# Changing a two-helix minibinder against a Vibrio MobV relaxase

The starting design is a 71-residue minibinder, two helices joined by an aspartate-rich loop, set against a MobV family relaxase from Vibrio, possibly a single domain of it. All structures and binding effects here come from computation, not measurement.

Target sequence: MKTTILRFEKHKNFVNMRQAGAHQHRHHAFTPNADKCREHLNRTFIGSSNLVADVKKRLEVVSKKPRKNAVLAMDGVLTLSPSLFHTGTHNEQVETLKKFAVASKHWLITTFGSNVVNAVLHRDETSPHIHFTVVPAQQTPSGGYKLNARDMFNKEALHDFQRNYFE

Starting design: IEEELMRMMMILRREYERVRRLLRAAAGGDDDDDDDDDDDDSPAGSLRRQLRIISLAIQFLMYLYRYFSNQ

The predicted pose of the binder on its target:
Amino acid sequence: MKTTILRFEKHKNFVNMRQAGAHQHRHHAFTPNADKCREHLNRTFIGSSNLVADVKKRLEVVSKKPRKNAVLAMDGVLTLSPSLFHTGTHNEQVETLKKFAVASKHWLITTFGSNVVNAVLHRDETSPHIHFTVVPAQQTPSGGYKLNARDMFNKEALHDFQRNYFE
Amino acid sequence: IEEELMRMMMILRREYERVRRLLRAAAGGDDDDDDDDDDDDSPAGSLRRQLRIISLAIQFLMYLYRYFSNQ
């Protein structure tokens, strides 16, 4: 059973980022005997097919040149339990996938705003998943932006949920 | 659908507590409020990152749960 719902990887340089973008947008769905009908379900719904260009565009808001070891972007994957996508009739499975994709897009935009610069839905043989990319730009009090990967993760969010949900 | 989302959230809550216990053991009790960092790959730093990711995953599942419930 797979229990990983969300995972992240850091990108500190554009070389690794370019490799990730090539994987996400051009050849991820290619396998020997890949079904062409499934290819139309690999959809970019935020950004373009050029991941590095999308990241660089957002990085233009950053006021200062990033440190040598700064996190330039975070590469994320959203997925659900495979059984959720394979339960029910074909129509129910199609509806589940559509709801997953729509809800995930809305969640990404609500959570990360302009910092989510790229997102693509991938369908493979095992389980659908969404690759997305976030630039950790944080607005400073002076109005400029700086990179801050730490604040991209709201450490208080689980605490607030338990209080609001329970009461 | 909603039942499966709740089950996944319950699993993640258990994992959150497991990682939190490991962090207390590795950090010696007091959490350092480090802001960085890009390269905090110490055992405690890695565990803090895991907690943040699990928390965000739970937020995502709650969002999906509400979305599917309103359909």

Helix 2 makes most of the contact. Its I53, L56, F60 and L64 lie along a largely hydrophobic target surface that includes I5, L6, F8, L80, F100 and W107. Helix 1 touches the target's L84 and L158, while the acidic loop meets the target's K10, K12 and R67. Each trial alters the parent, the best design so far.

## Trial 1: I11Y/Y16F/D34E

I11Y/Y16F/D34E is predicted to be tolerated, with no real gain, so the parent stays. In helix 1, position 16 extends its packing from the target's L158 to F161, Q162 and F166, but binder L56 loses target W107 and F153. Neither Y11 nor loop residue E34 makes steady contact.

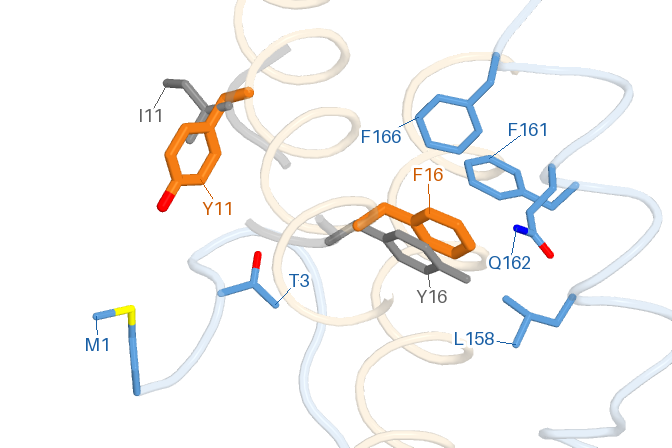
Y16F and I11Y near target L158, F161, Q162 and F166, with old side chains gray, new ones orange and target residues blue. These views use one predicted model apiece and draw its polar contacts as dashes; the text goes by what most predictions agree on, which may be fewer bonds.

## Trial 2: D33T/S55T/L64R

D33T/S55T/L64R is predicted to be severely damaging, and no reliable pose emerges. In the parent, loop residue D33 is free, S55 hydrogen-bonds to the target's L158 backbone, and L64 rests on target L80 and A103. A charge in that nonpolar site is the likeliest culprit.

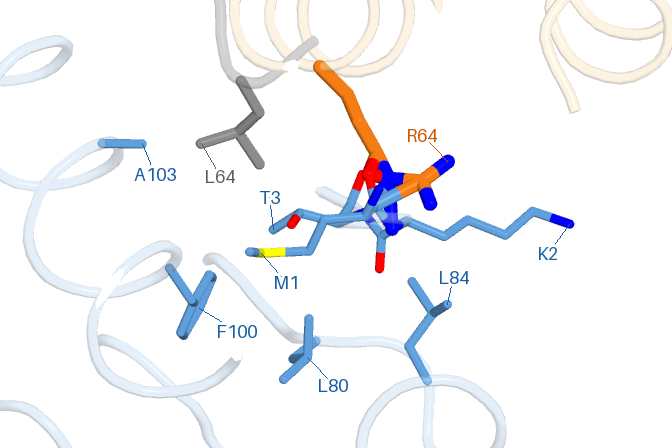
L64R beside target L80, F100 and A103.

## Trial 3: Y16I/R52L/F60L

With Y16I/R52L/F60L, the predicted damage is again severe, leaving the binder's placement uncertain. The parent's F60 nestles among target I5, L78, F100, S104 and W107, a pocket leucine may underfill. Y16 and R52, which touched target L158 and F153, could also contribute.

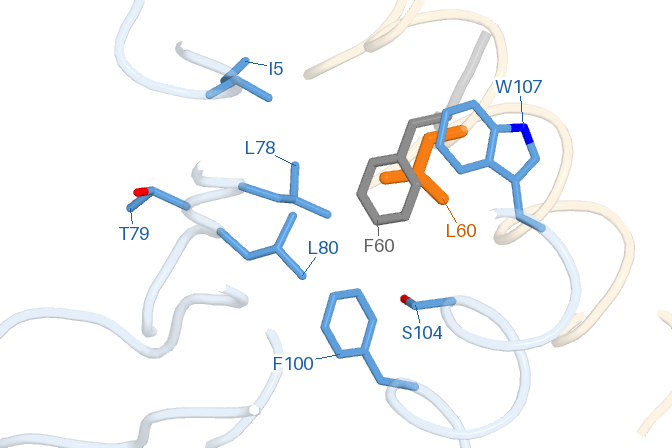
F60L among target I5, L78, F100, S104 and W107.

## Trial 4: I53V/Q59L/L61K

I53V/Q59L/L61K, all in helix 2, is predicted to be damaging. V53 still touches the target's L6 and F8, and L59 packs against L158 and F161 where glutamine made little contact. K61 exchanges packing on target I5 for a hydrogen bond to the T79 backbone, perhaps a poor trade.

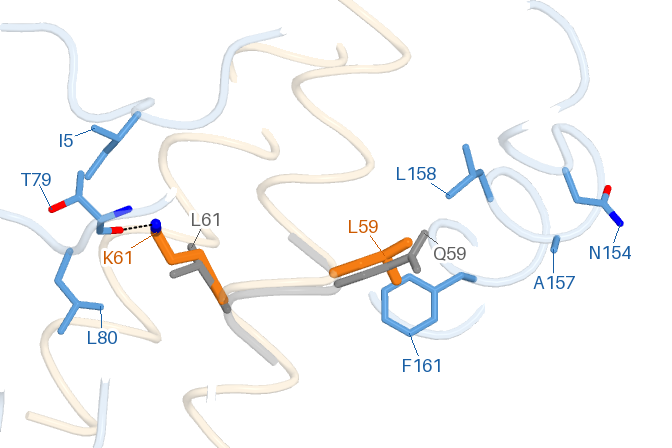
Q59L and L61K with target I5, T79, L158 and F161.

## Trial 5: L12F/R49F/Y63F

The prediction for L12F/R49F/Y63F is damaging too. F49 removes a like charge near the target's K10, and F63 keeps the tyrosine's partners. However, position 12 moves from target I5 to T3 and T4, and binder F60 and L61 also lose I5. The bulkier F12 may unsettle this patch.

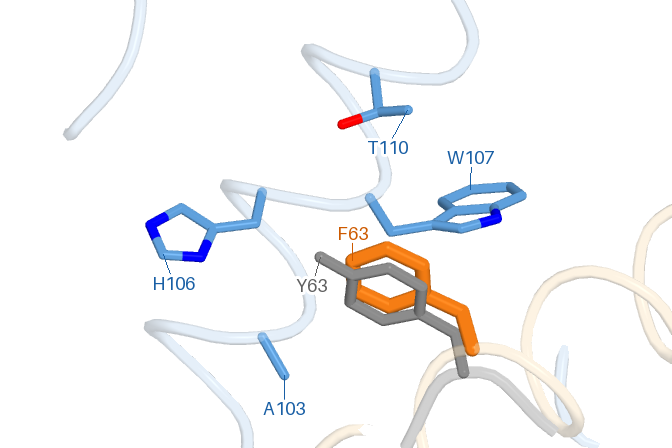
Y63F against target A103, H106 and W107.

## Trial 6: Q59T/Y67V

Q59T/Y67V is expected to be damaging. T59 gains a hydrogen bond to the target's W107 and touches F161. Near the end of helix 2, though, Y67 covered target K99, V102 and A103, whereas valine reaches only A103. The lost coverage plausibly outweighs the new bond.

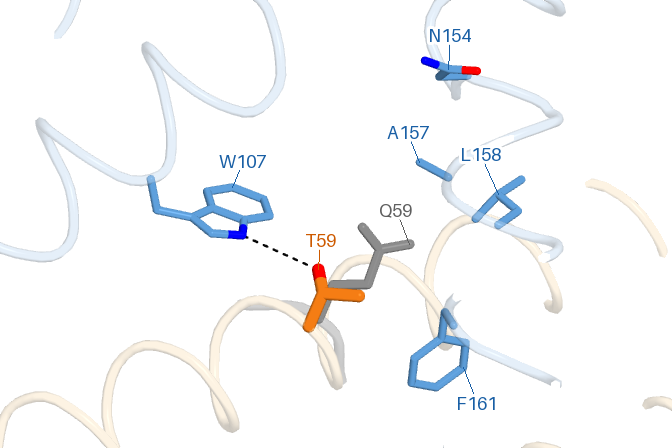
Q59T near target W107 and F161.

## Trial 7: E17R/S55E/Y63V

E17R/S55E/Y63V is predicted to be advantageous and becomes the parent. The pose shifts, bringing binder R49 to target N154 and L51 to E156. Position 55 moves its hydrogen bond from the target's L158 backbone to that of A157, and packs against A157 and F161. V63 keeps target A103 and W107 but releases H106, while position 17 remains free. A smaller residue at 63 may let the helix resettle, but no change is isolated.

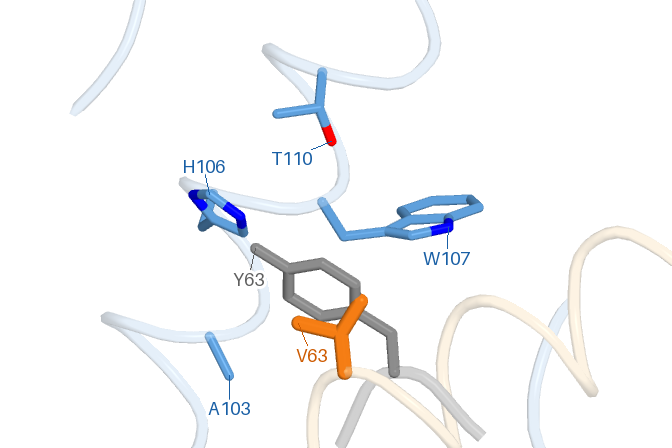
Y63V beside target A103, H106 and W107.

## Trial 8: D34E/D35S/D37E

The loop changes D34E/D35S/D37E are predicted to be tolerated but no better, and are not kept. The previously free position 35 gains a backbone hydrogen bond to the target's R150, E34 grazes R150, and E37 forms a salt bridge with R67. Such exposed contacts may add little, since water competes for them.

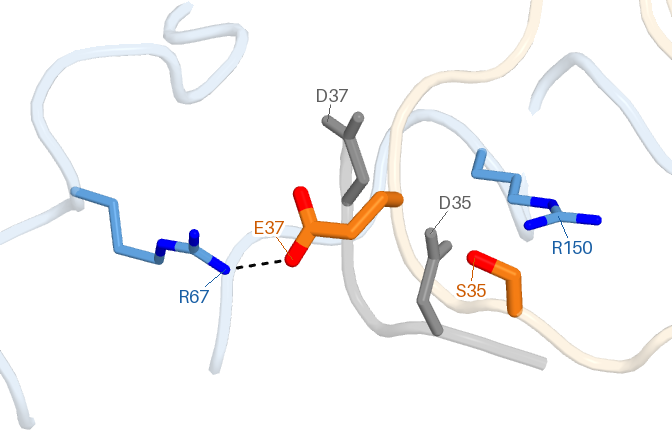
D37E and D35S with target R67 and R150.

## Trial 9: E55M/I58F

E55M/I58F proves damaging in the prediction. F58 spreads from the target's F161 onto Y165 and F166, but M55 touches L158 instead of bonding to A157, and helix 2 loses target N154 and E156. The added hydrophobic contact apparently fails to compensate.

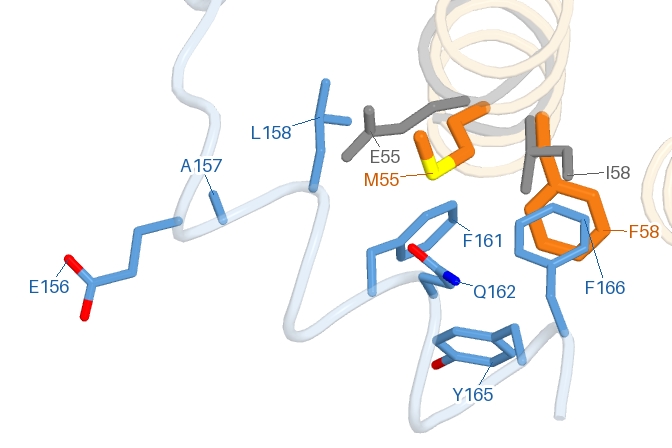
E55M and I58F near target A157, L158, F161, Y165 and F166.

## Trial 10: D37Q/I58D/L64P

For D37Q/I58D/L64P, severe damage is predicted, without a dependable pose. Proline probably disrupts helix 2 where L64 met the target's L80, F100 and A103, and aspartate puts a charge where I58 met F161. Loop residue D37 had only marginal contacts.

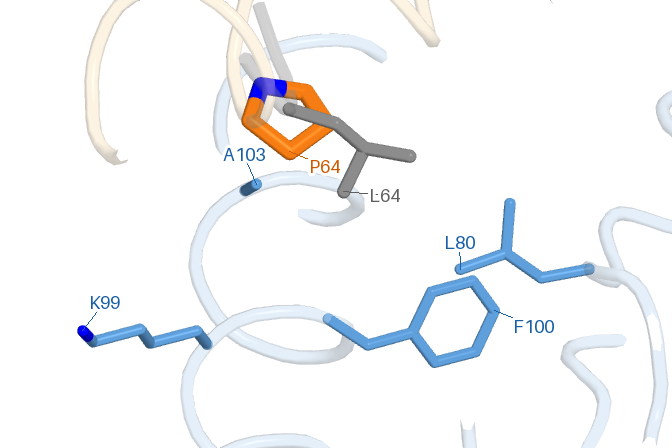
L64P, laid onto the parent's pose, with target L80, F100 and A103.

## Trial 11: Y16F/D36E

Y16F/D36E is predicted to be tolerated, essentially matching the parent, which stays. Without its hydroxyl, position 16 loses a hydrogen bond to the target's E156 and moves from F161 to Q162. Position 36 swaps a salt bridge with target R67 for a backbone bond to R150. Both original bonds seem replaceable.

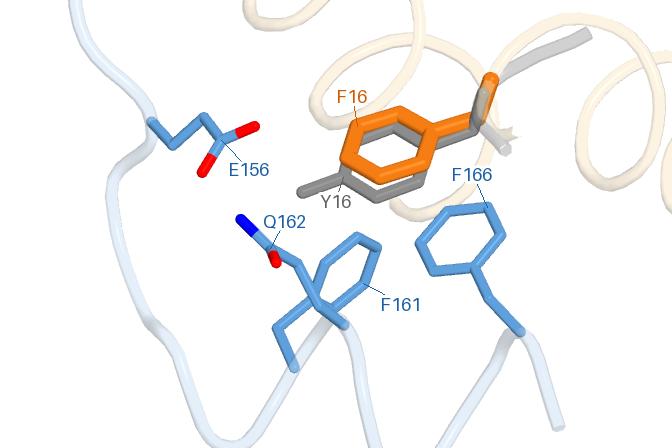
Y16F near target E156, F161 and Q162.

## Trial 12: L12I/D39V/L56K

L12I/D39V/L56K is predicted to be heavily damaging. The pose shifts, and I12 settles against the target's T3 and I5. V39 forfeits salt bridges to target K10 and K12. K56 keeps target F153 and bonds to the M152 backbone, but abandons L6, F8 and W107. Either loss could be costly.

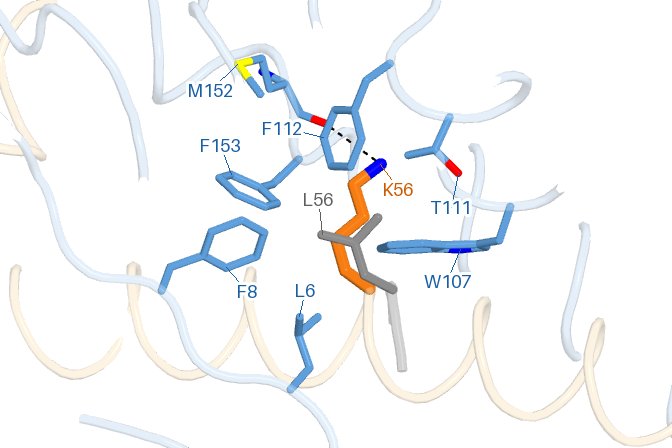
L56K among target L6, F8, W107, M152 and F153.

## Trial 13: Y16K/R48T

A damaging effect is predicted for Y16K/R48T. K16 makes no steady contact where tyrosine engaged the target's E156 and F161, and T48 in helix 2 only brushes N154, against which arginine packed. Given the phenylalanine variants, the ring at 16 may matter more than the hydroxyl.

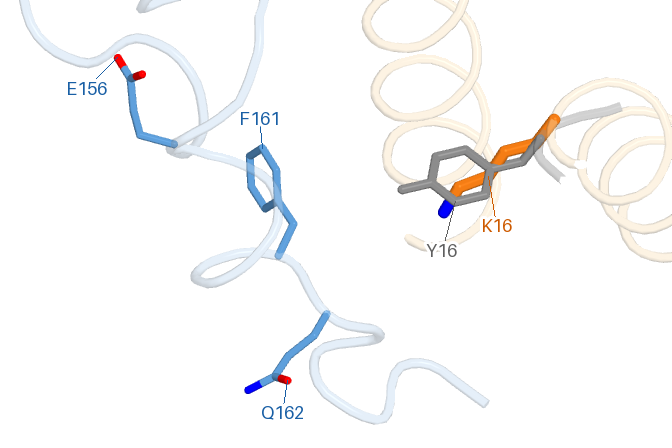
Y16K near target E156, F161 and Q162.

## Trial 14: E55S/Y67E

E55S/Y67E is predicted to be damaging. The restored serine bonds to the target's Q162 instead of A157. E67 touches target K99 and V102 but gives up A103 and H106. As with valine, losing the ring at 67 may hurt, though the reversion at 55 confounds this.

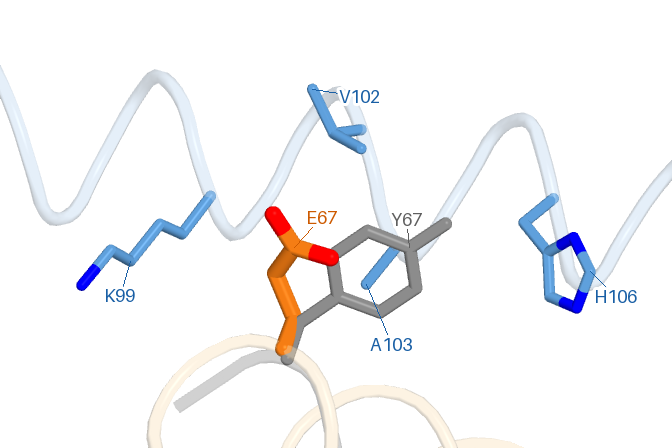
Y67E with target K99, V102, A103 and H106.

## Trial 15: R49E/I53W/V63S

R49E/I53W/V63S is also expected to be damaging. E49 turns a likely repulsion from the target's K10 into a salt bridge, but loses N154. W53 keeps target L6 and F8, while S63 loses A103. The pose shifts and helix 2 loses its bonds to the target's M152 and A157 backbone, possibly because tryptophan needs more room.

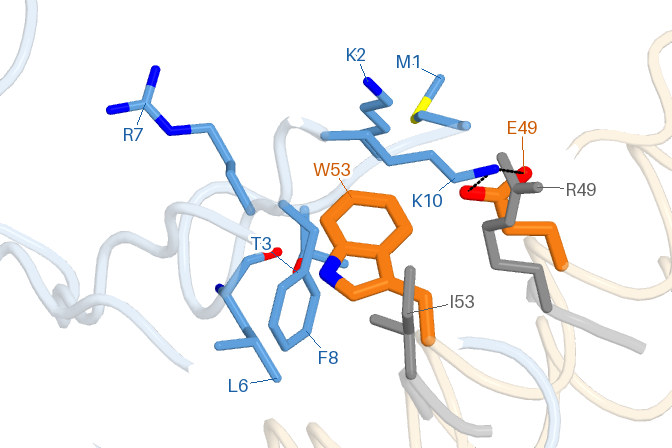
I53W and R49E with target L6, F8 and K10.

## Trial 16: D35S/L51A

D35S/L51A is predicted to be tolerated, with no net effect, and is set aside. S35 again hydrogen-bonds to the target's R150, which the aspartate did not. In helix 2, A51 still touches target E156, suggesting that leucine's bulk is unnecessary there.

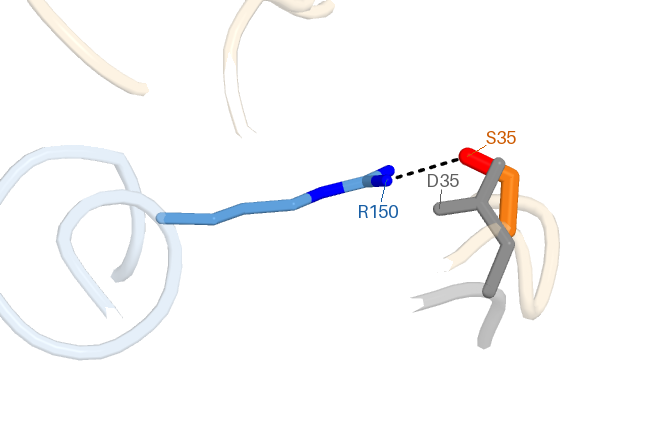
D35S beside target R150.

## Trial 17: I1M/A57T

I1M/A57T is predicted to be advantageous and is carried forward. At the binder's N terminus, methionine keeps target L84 but drops T96. In helix 2, T57 touches target I5, as alanine did. Threonine might fit more snugly, but the contacts do not explain the gain.

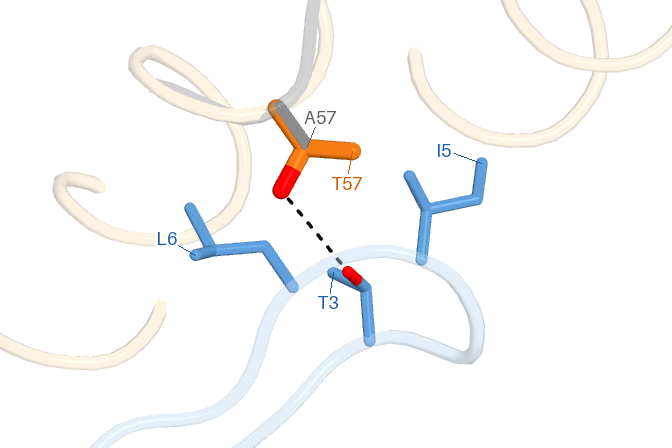
A57T near target T3, I5 and L6.

## Trial 18: M1L/R13I/F68L

The modelled effect of M1L/R13I/F68L is severely damaging. L1 regains the target's T96. In helix 1, I13 touches target F161 and F166 but loses arginine's hydrogen bond and packing with Y165. In helix 2, L68 keeps only target K99, losing T96, and binder L64 loses F100. Both helices may be less well anchored.

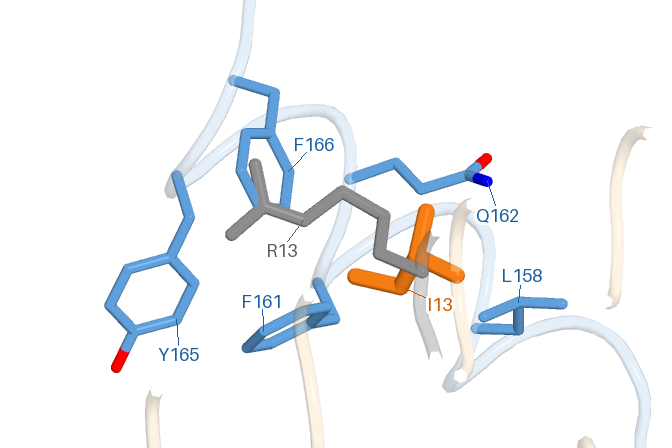
R13I beside target F161, Y165 and F166.

## Trial 19: L5I/Y16F

L5I/Y16F is predicted to be tolerated without improving on the parent, and is not adopted. Binder position 5, in helix 1, stays clear of the target. Position 16 moves from target L158 to Q162 and F166, again suggesting that either aromatic serves.

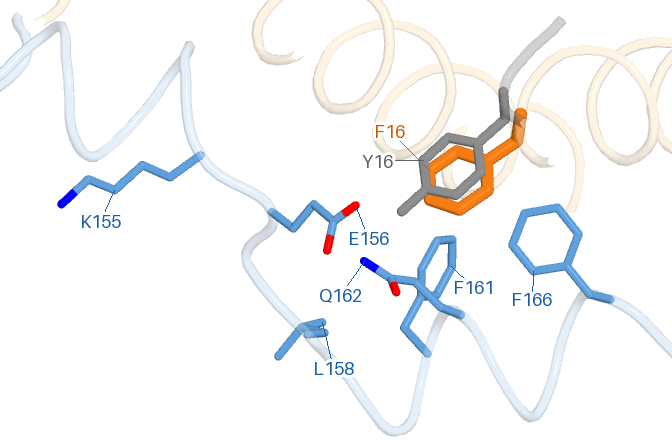
Y16F near target L158, Q162 and F166.

## The final design

The best design is that of trial 17, carrying I1M/E17R/S55E/A57T/Y63V. It is predicted to bind far better than the start, with a confidently modelled interface.

Final sequence: MEEELMRMMMILRREYRRVRRLLRAAAGGDDDDDDDDDDDDSPAGSLRRQLRIIELTIQFLMVLYRYFSNQ

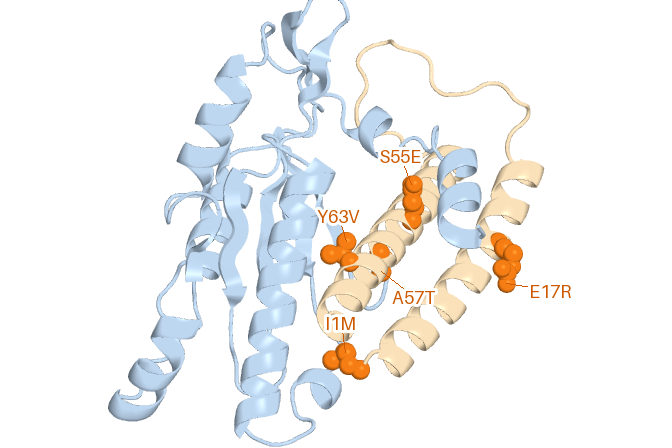
The whole final complex, with the target pale blue, the binder pale orange and side chains that differ from the start as orange spheres.

## What this target wants

Because changes came in groups, preferences at single positions are inferences. The predictions favor a hydrophobic face on helix 2: aliphatic I53, L56, L61 and L64, with aromatic F60 in the pocket bounded by target I5, L78, F100 and W107. They favor I58 against target F161, and rings at 67 and 68 over the target helix spanning T96 to H106. E55, T57 and V63 belong to the advantageous combinations.

On helix 1, the predictions favor an aromatic at 16 and keeping R13 against target Y165. In the loop, they favor retaining acid near target K10 and K12, especially D39, while positions 34 to 37 accept conservative or small polar changes.

Avoid charges or proline in the hydrophobic face, and shrinking its aromatics at 60, 67 and 68. An extra hydrogen bond or salt bridge does not, in these predictions, rescue a design that gives up that packing.